# Side-chain replacements in a minibinder against a bacterial acetyltransferase

A loop tryptophan, flanked in sequence by aspartates and glutamates, marked the binding site on the target, a bacterial GNAT family N-acetyltransferase.

Target sequence: MDDVFAPLIDATWRSVFSGQRMLQDDPLLQLACSDDFDEGEDGMLLQPVVGPARALLRPALAARLQLHAQPHWTLPQLQLRLQQLGQRTHGADRVFYFPAAELAALAERPAPPYIRRLDPADAAAFNGFQASASEEDLDAAWVELDHWQVFGAFDGERLVAAGSMYPWSLDPALADMGVLTLPEARGRGHARQLVRAMAVSAQTAGLQPQYRCQLDNTASIITAERSGLRAFADWDTVLAVD

Starting minibinder, 64 residues: MSEREAFRRDMRRIAHEAYKRGIRSLPKLARSVDWEDLERRYPRVFEDLDFIEDLLDRLERRMR

In silico complex, binder last:
């Protein structure tokens, strides 16, 4: 028994990986087909920390993989066949959530006074923050003042770190987030405190906070883990072939 | 600001506005972009298509 995450999280990922036709359903892999992909996508792959791997493929891709050639597949075998066909993927994101007990415990601990919610009246401070960040960092973090909820870490009157939440594209019951700390303010726990403040606020609104990063983003993984987030799965998208 | 940094800023703004309109995929994002205008304004950026492709992949990840 594992009650680490809220039941909504597993239910959402099962729903996201639902298809019209199940091809394999065993302890190693749950594999289905679906036509419901957006333009440019031919499939998705999921490797949870706990439980079976999942794959959802367009029927045309399933045919190209010749899935009928053997009775059972593993996710590594599918990945090898994708590579052999020259079918590209985005590269996996690691997806993190707070365990249900940890999220509840966070609500009992107030954020430090220098962490607070932002609103449009904070535009001057936020513009200064963005002007101090590199464009590469802004692209990666995607922190915007007009997102659903926005939080800032202040050093005096200066905004030195910020985070924002927005509904996840595949299910708005989960709130995706971005966080960015200016280089001179790093190493002081600002990202951790922002993630925790955002998580409490999302929970109060009835949503589950979701943190995602690429697997090679060591700094982001460390931030997630030190915030109390736990890895749930690695999630990848199979790109359409022209 | 360098030509690459200005291009990143413009693309980030374009992607953010596309997201607000409900665009969630790279092909749809790419169709919303005036590529001729961007190439005219940032010709040296278009000498490195890998840079542009990497930027578009990063933006799409956040949109998904």
């Amino acid at each position: 028994m594992d009650d680490v995450f809220a039941p909504l999280i597993d239910a959402t990922w099962r729903s996201v990986f639902s298809g019209q036709r199940m091809l394999q359903d065993d302890p190693l892999l749950q594999l289905a087909c679906s036509d419901d992909f957006d333009e440019g996508e031919d499939g998705m792959l999921l490797q949870p920390v706990v439980g079976p791997a999942r794959a959802l493929l367009r029927p045309a891709l399933a045919a190209r993989l010749q899935l009928h050639a053997q009775p059972h597949w593993t996710l590594p075998q599918l990945q090898l066949r994708l590579q052999q066909l020259g079918q590209r993927t985005h590269g996996a994101d690691r997806v993190f959530y707070f365990p249900a007990a940890e999220l509840a415990a966070l609500a009992e601990r107030p954020a430090p006074p220098y962490i607070r919610r932002l609103d449009p009246a904070d535009a001057a401070a936020f513009n200064g923050f963005q002007a101090s960040a590199s464009e590469e960092d802004l692209d990666a973090a995607w922190v915007e003042l007009d997102h659903w909820q926005v939080f800032g870490a202040f050093d005096g009157e200066r905004l030195v770190a910020a985070g924002s939440m927005y509904p996840w594209s595949l299910d708005p019951a989960l709130a995706d987030m971005g966080v960015l700390t200016l280089p001179e303010a790093r190493g002081r726990g600002h990202a951790r405190q922002l993630v925790r403040a955002m998580a409490v606020s999302a929970q109060t609104a009835g949503l589950q906070p979701q943190y995602r990063c690429q697997l090679d983003n060591t700094a982001s993984i460390i931030t997630a883990e030190r915030s109390g987030l736990r890895a749930f799965a690695d999630w990848d998208t199979v790109l359409a072939v022209d | 600001m360098s030509e690459r940094e200005a291009f990143r800023r413009d693309m980030r703004r374009i992607a953010h506005e596309a997201y607000k309109r409900g665009i969630r995929s790279l092909p749809k994002l790419a169709r919303s972009v005036d590529w001729e205008d961007l190439e005219r304004r940032y010709p040296r950026v278009f000498e490195d298509l890998d840079f542009i492709e990497d930027l578009l992949d990063r933006l799409e990840r956040r949109m998904r």

The binder faced this tryptophan, W142, and its surroundings mainly through helices 1 and 5. Each candidate was made from the template, meaning the best design up to that point. Nothing was measured at the bench: the structures were predicted, and changes in binding were judged by a computed interface score.

## 1. R9L

In helix 1 of the binder, R9 rested against target E135. With leucine there, the candidate was predicted to bind more weakly than the template. It could not be placed reliably on the target, so the cause was uncertain, though losing a positive charge beside a glutamate may have contributed.

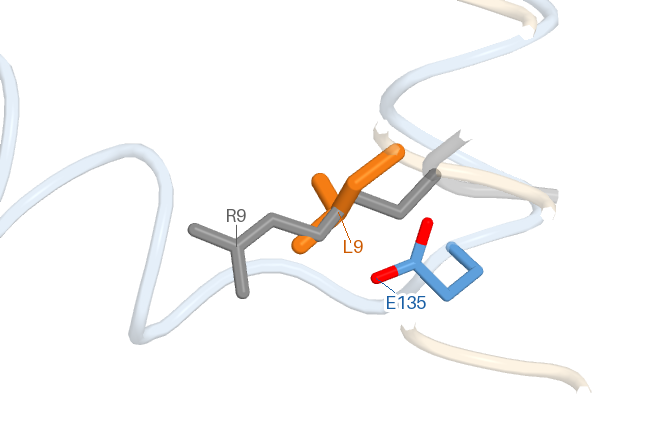
R9L beside target E135, with the old side chain in gray, the new one in orange and the target in blue. In every panel, a dashed line is a polar contact in that particular model; the text follows the consensus of the predictions, so the two can differ.

## 2. R8N+R12I

Binder R8 lay against target E135 and E136 and formed a salt bridge with D139, while binder R12 paired with E135 and D139 and touched L138. The double replacement was far inferior by the score. No dependable pose emerged. Removing arginines from this acidic target helix was a plausible cause, but their shares could not be separated.

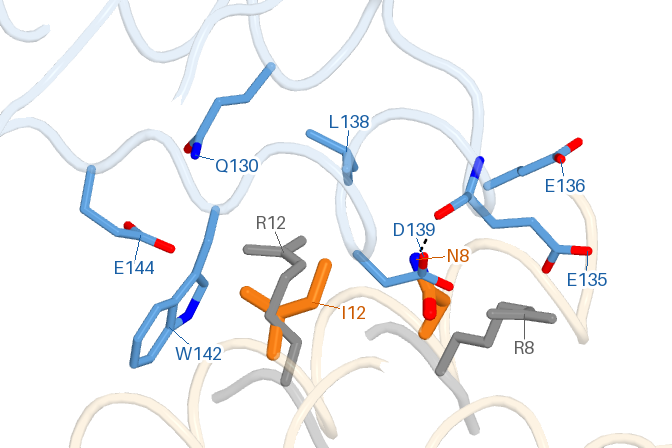
R8N+R12I, with target residues including E135, E136, L138 and D139.

## 3. S25N

S25, in a binder loop, touched target D38. Asparagine left predicted binding about the same, and the template was kept. N25 hydrogen-bonded to D38, while binder R62 exchanged its hydrogen bonds to target A141, Y166 and M177 for bonding to the D139 backbone. Gains and losses may have cancelled, or simply mattered little.

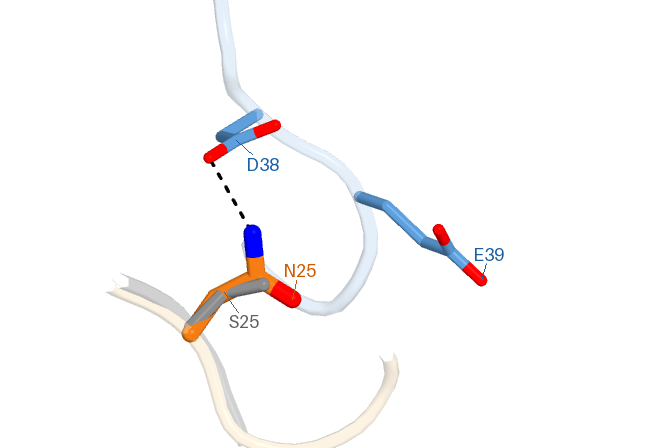
S25N near target D38 and E39.

## 4. Y19W+S25N

Y19 in binder helix 1 leaned on target W142 and hydrogen-bonded to the P167 backbone; binder S25 touched target D38. This candidate was predicted to bind more tightly and became the template. W19 gave up the hydrogen bond but lay against both W142 and Y166 of the target, and N25 again bonded to D38. Since S25N alone had been neutral, the gain probably came from the broader indole ring meeting an aromatic patch.

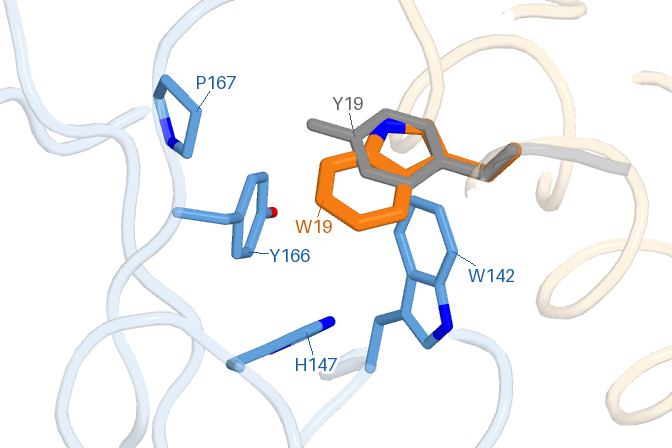
Y19W among target W142, H147, Y166 and P167.

## 5. L55K+R64N

Binder L55, in helix 5, touched target D139. The binder's terminal R64 lay against target H90 and W235 and hydrogen-bonded to T237 and, through its backbone, to S169 and R212. Together the replacements were predicted to weaken binding. K55 added a salt bridge to D139, but N64 no longer reached W235 or R212. Shortening the terminal side chain may have cost more than the new ion pair returned.

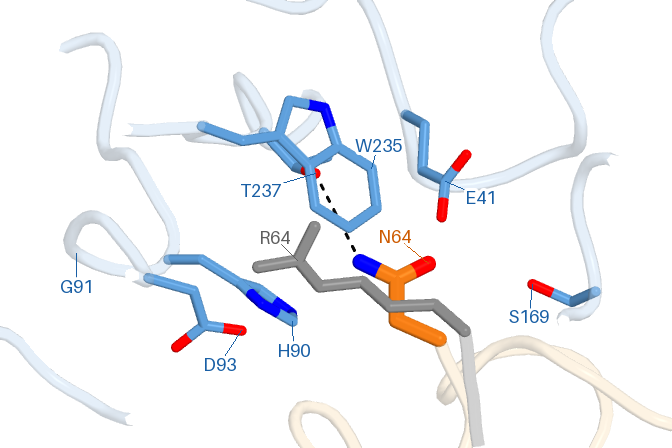
R64N, with target residues including H90, S169, W235 and T237.

## 6. R8E

Binder R8 contacted target E135 and E136 and was salt-bridged to D139. Reversing its charge gave a candidate predicted to bind far more weakly. E8 still touched E135 but put a carboxylate close to D139. Repulsion in place of attraction was the likely reason, and a restored bridge from binder R12 to D139 did not make up for it.

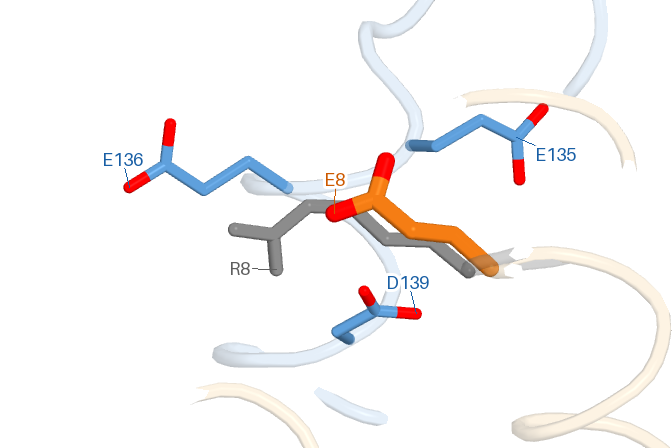
R8E facing target E135, E136 and D139.

## 7. R12A

In this template, binder R12 formed salt bridges with target E135 and E144 and lay across L138 and D139. By the score, alanine was far inferior. A12 held no consistent contact with the target, and binder M1, R8 and R9 also lost contacts along the acidic helix. The long, charged side chain therefore seemed to anchor this part of helix 1.

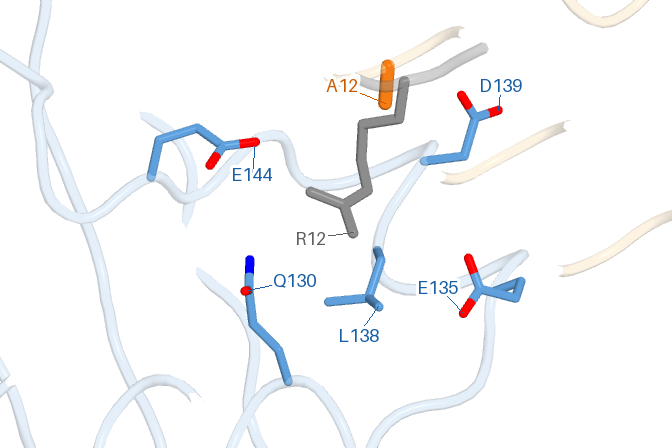
R12A, with target Q130, E135, L138, D139 and E144.

## 8. H16S+M63L

H16 in binder helix 1 touched target E144 and hydrogen-bonded to D146, while M63 in helix 5 rested on target W142. Weaker binding was predicted for the pair. S16 hydrogen-bonded to W142 in place of the acidic partners, and L63 left W142, only grazing target S169. Either lost interaction could have accounted for the decline.

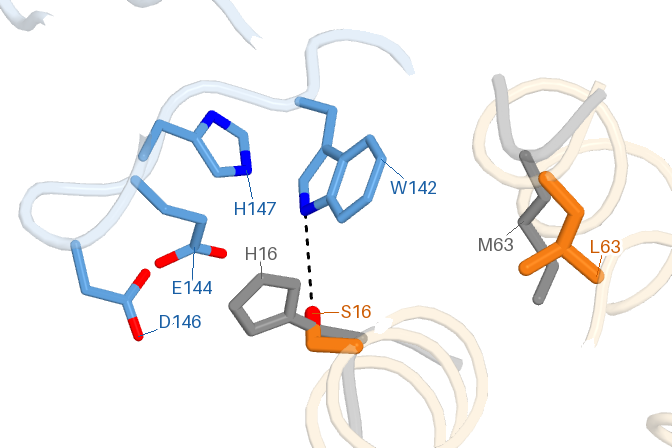
H16S+M63L near target W142, E144, D146 and H147.

## 9. L59Y

L59 in binder helix 5 made only marginal contact with target D139. Tyrosine was predicted to strengthen binding and was carried forward. Y59 settled against target D139 and W142, and binder R62 gained contact with target A141 and a hydrogen bond to the A140 backbone. The aromatic ring probably filled space that leucine had left open.

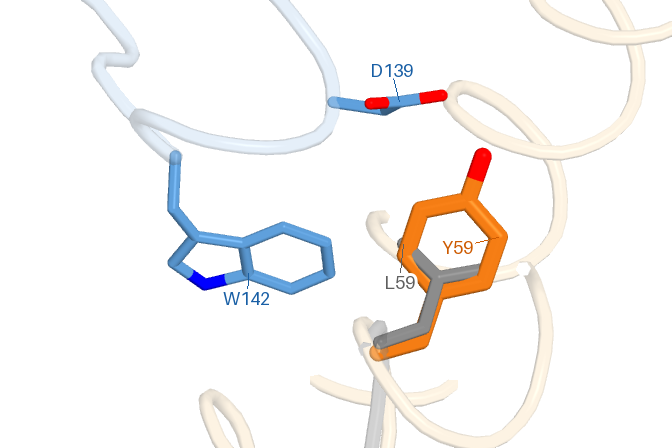
L59Y beside target D139 and W142.

## 10. K28E+R58Q

K28 in binder helix 2 formed a salt bridge with target D38, and R58 in helix 5 touched target A140. The candidate was superior by the score, so both replacements entered the template. E28 only brushed target E39, Q58 lay against D139, and binder N25 lost its bond to D38. Meanwhile, binder R9 and R12 gained salt bridges to E135 and D139, respectively. The local contacts did not explain the gain, which may have reflected better seating of helix 1.

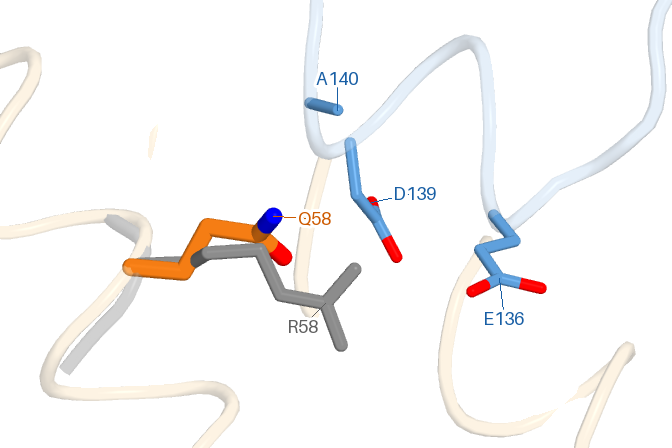
R58Q near target E136, D139 and A140.

## 11. R9I+R62K

Binder R9 now paired with target E135. Binder R62 lay against target A141 and W142 and hydrogen-bonded to Y166 and the backbones of A140, A141 and M177. These replacements were predicted to weaken binding greatly. I9 touched E135 without the salt bridge, and K62 contacted only A140 and W142. Lysine kept the charge but apparently could not reproduce the hydrogen-bond network of arginine's guanidinium group. R9I may have shared the blame, as R9L had also been unfavorable.

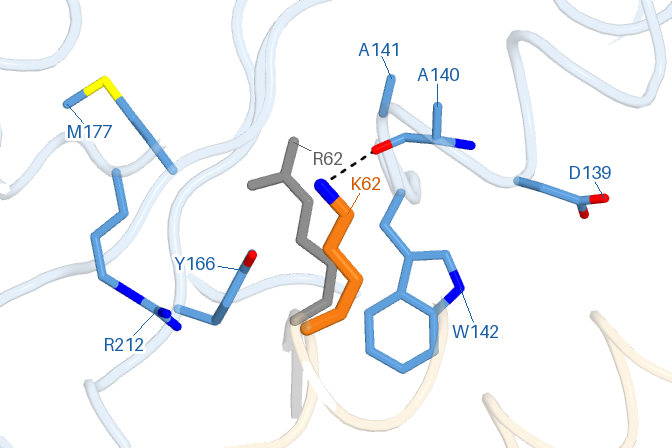
R62K, with target residues including A140, A141, W142, Y166 and M177.

## 12. Q58R+R64K

Binder Q58 touched target D139. Binder R64 paired with target E41, lay against W235 and T237, and hydrogen-bonded to T237 and, through its backbone, to W168 and S169. The candidate proved inferior by the score. R58 added a hydrogen bond to the target E136 backbone, while K64 kept the salt bridge but lost T237. Binder R12 also lost the D139 bridge that had appeared in candidate 10. Either replacement could have been responsible.

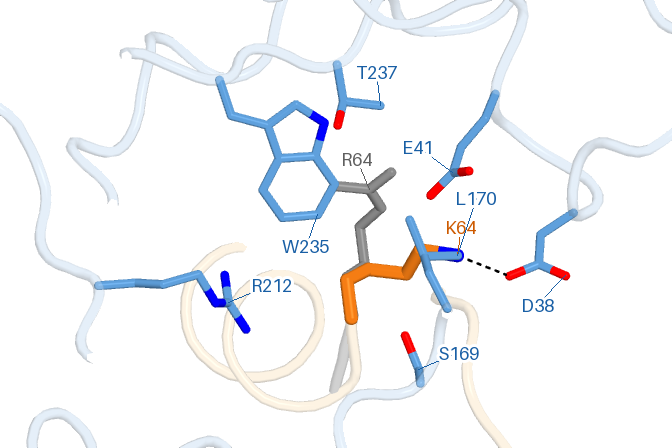
R64K, with target residues including E41, S169, W235 and T237.

## 13. E5R+W19H

In binder helix 1, E5 scarcely reached target E135, whereas W19 sat against target W142, H147 and Y166. This combination was predicted to bind more weakly. R5 formed a salt bridge with E135, but H19 lost H147, and binder E17 came close to the like-charged target D146. The smaller ring may have covered the aromatic patch less well, although neither replacement was tested alone.

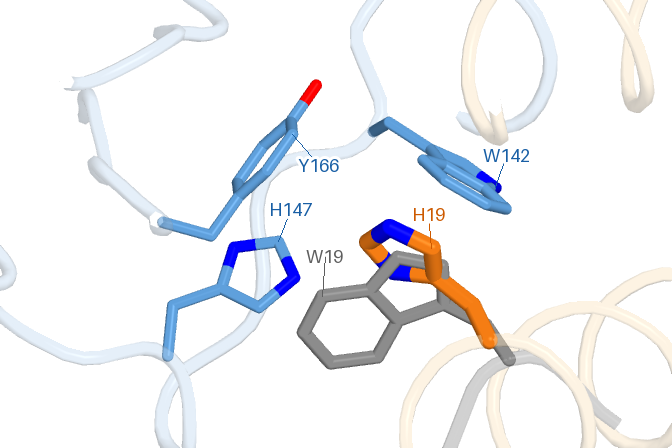
W19H among target W142, H147 and Y166.

## 14. R12D+E60H

Binder R12 bridged to target E135, D139 and E144 and touched L138. E60 in binder helix 5 hydrogen-bonded to target H90 and sat near the like-charged E41. Predicted binding was far weaker. The pose was too uncertain for contacts to be read. Aspartate among target carboxylates was the likelier culprit, given the outcome of R12A, but the effect of E60H remained unknown.

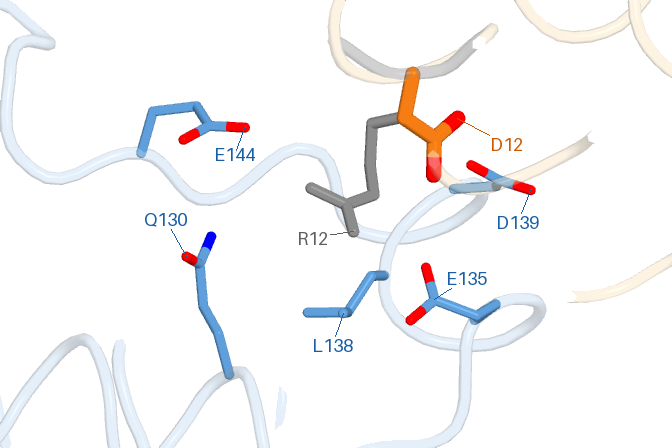
R12D, laid onto the template's pose, with target Q130, E135, L138, D139 and E144.

## 15. D57L

D57 in binder helix 5 only skimmed target H90. With leucine, the candidate was predicted to bind more tightly and replaced the template. L57 rested on target L239. Binder E53 gained a salt bridge to target R88, and binder E60 settled against H90, although binder R61 lost a hydrogen bond to that histidine. Trading a little-used carboxylate for a hydrophobic contact probably supplied the benefit.

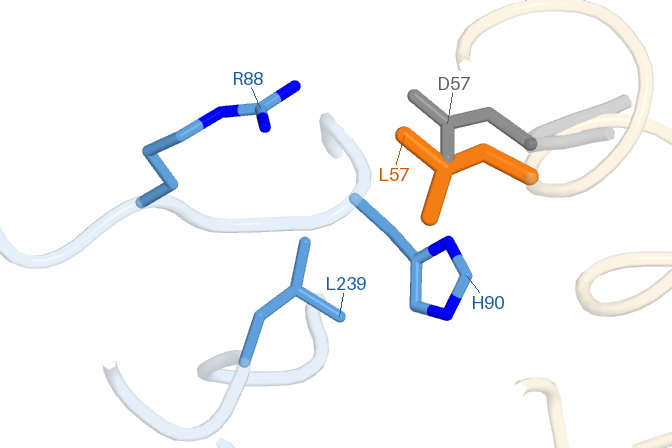
D57L near target R88, H90 and L239.

## The final design and what the target favored

Candidate 15 was the best overall. It carried Y19W+S25N+K28E+D57L+R58Q+L59Y, had a confidently modelled interface, and was predicted to bind far more tightly than the starting design.

Final sequence: MSEREAFRRDMRRIAHEAWKRGIRNLPELARSVDWEDLERRYPRVFEDLDFIEDLLLQYERRMR

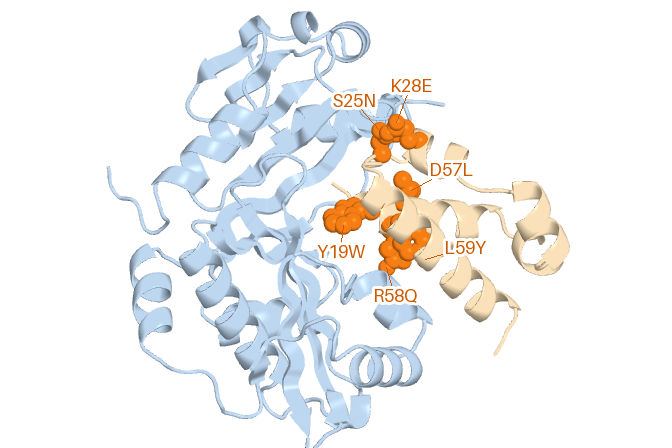
The whole final complex, with the target in pale blue, the binder in pale orange and side chains that differ from the start as orange spheres.

The predictions favored arginines at binder positions 8, 9 and 12, facing the target's acidic stretch around E135 and D139. They also favored large aromatic side chains near target W142 and Y166, namely tryptophan at 19 and tyrosine at 59, along with leucine at 57 against target L239. At the binder's C terminus, arginine appeared preferable to lysine at 62 and 64, probably for its wider hydrogen bonding. That evidence came only from paired replacements, as did the support for binder H16, E28, Q58 and M63. Binder R61, salt-bridged to target D93, was closely engaged but never varied.

The changes to avoid, by these predictions, were acidic or shortened side chains at 8 and 12, aliphatic ones at 9, and probably a smaller ring at 19. Extra positive charge was no general remedy despite the acidic site: candidates that gained salt bridges at 5 or 55 while giving up contacts elsewhere were still inferior by the score.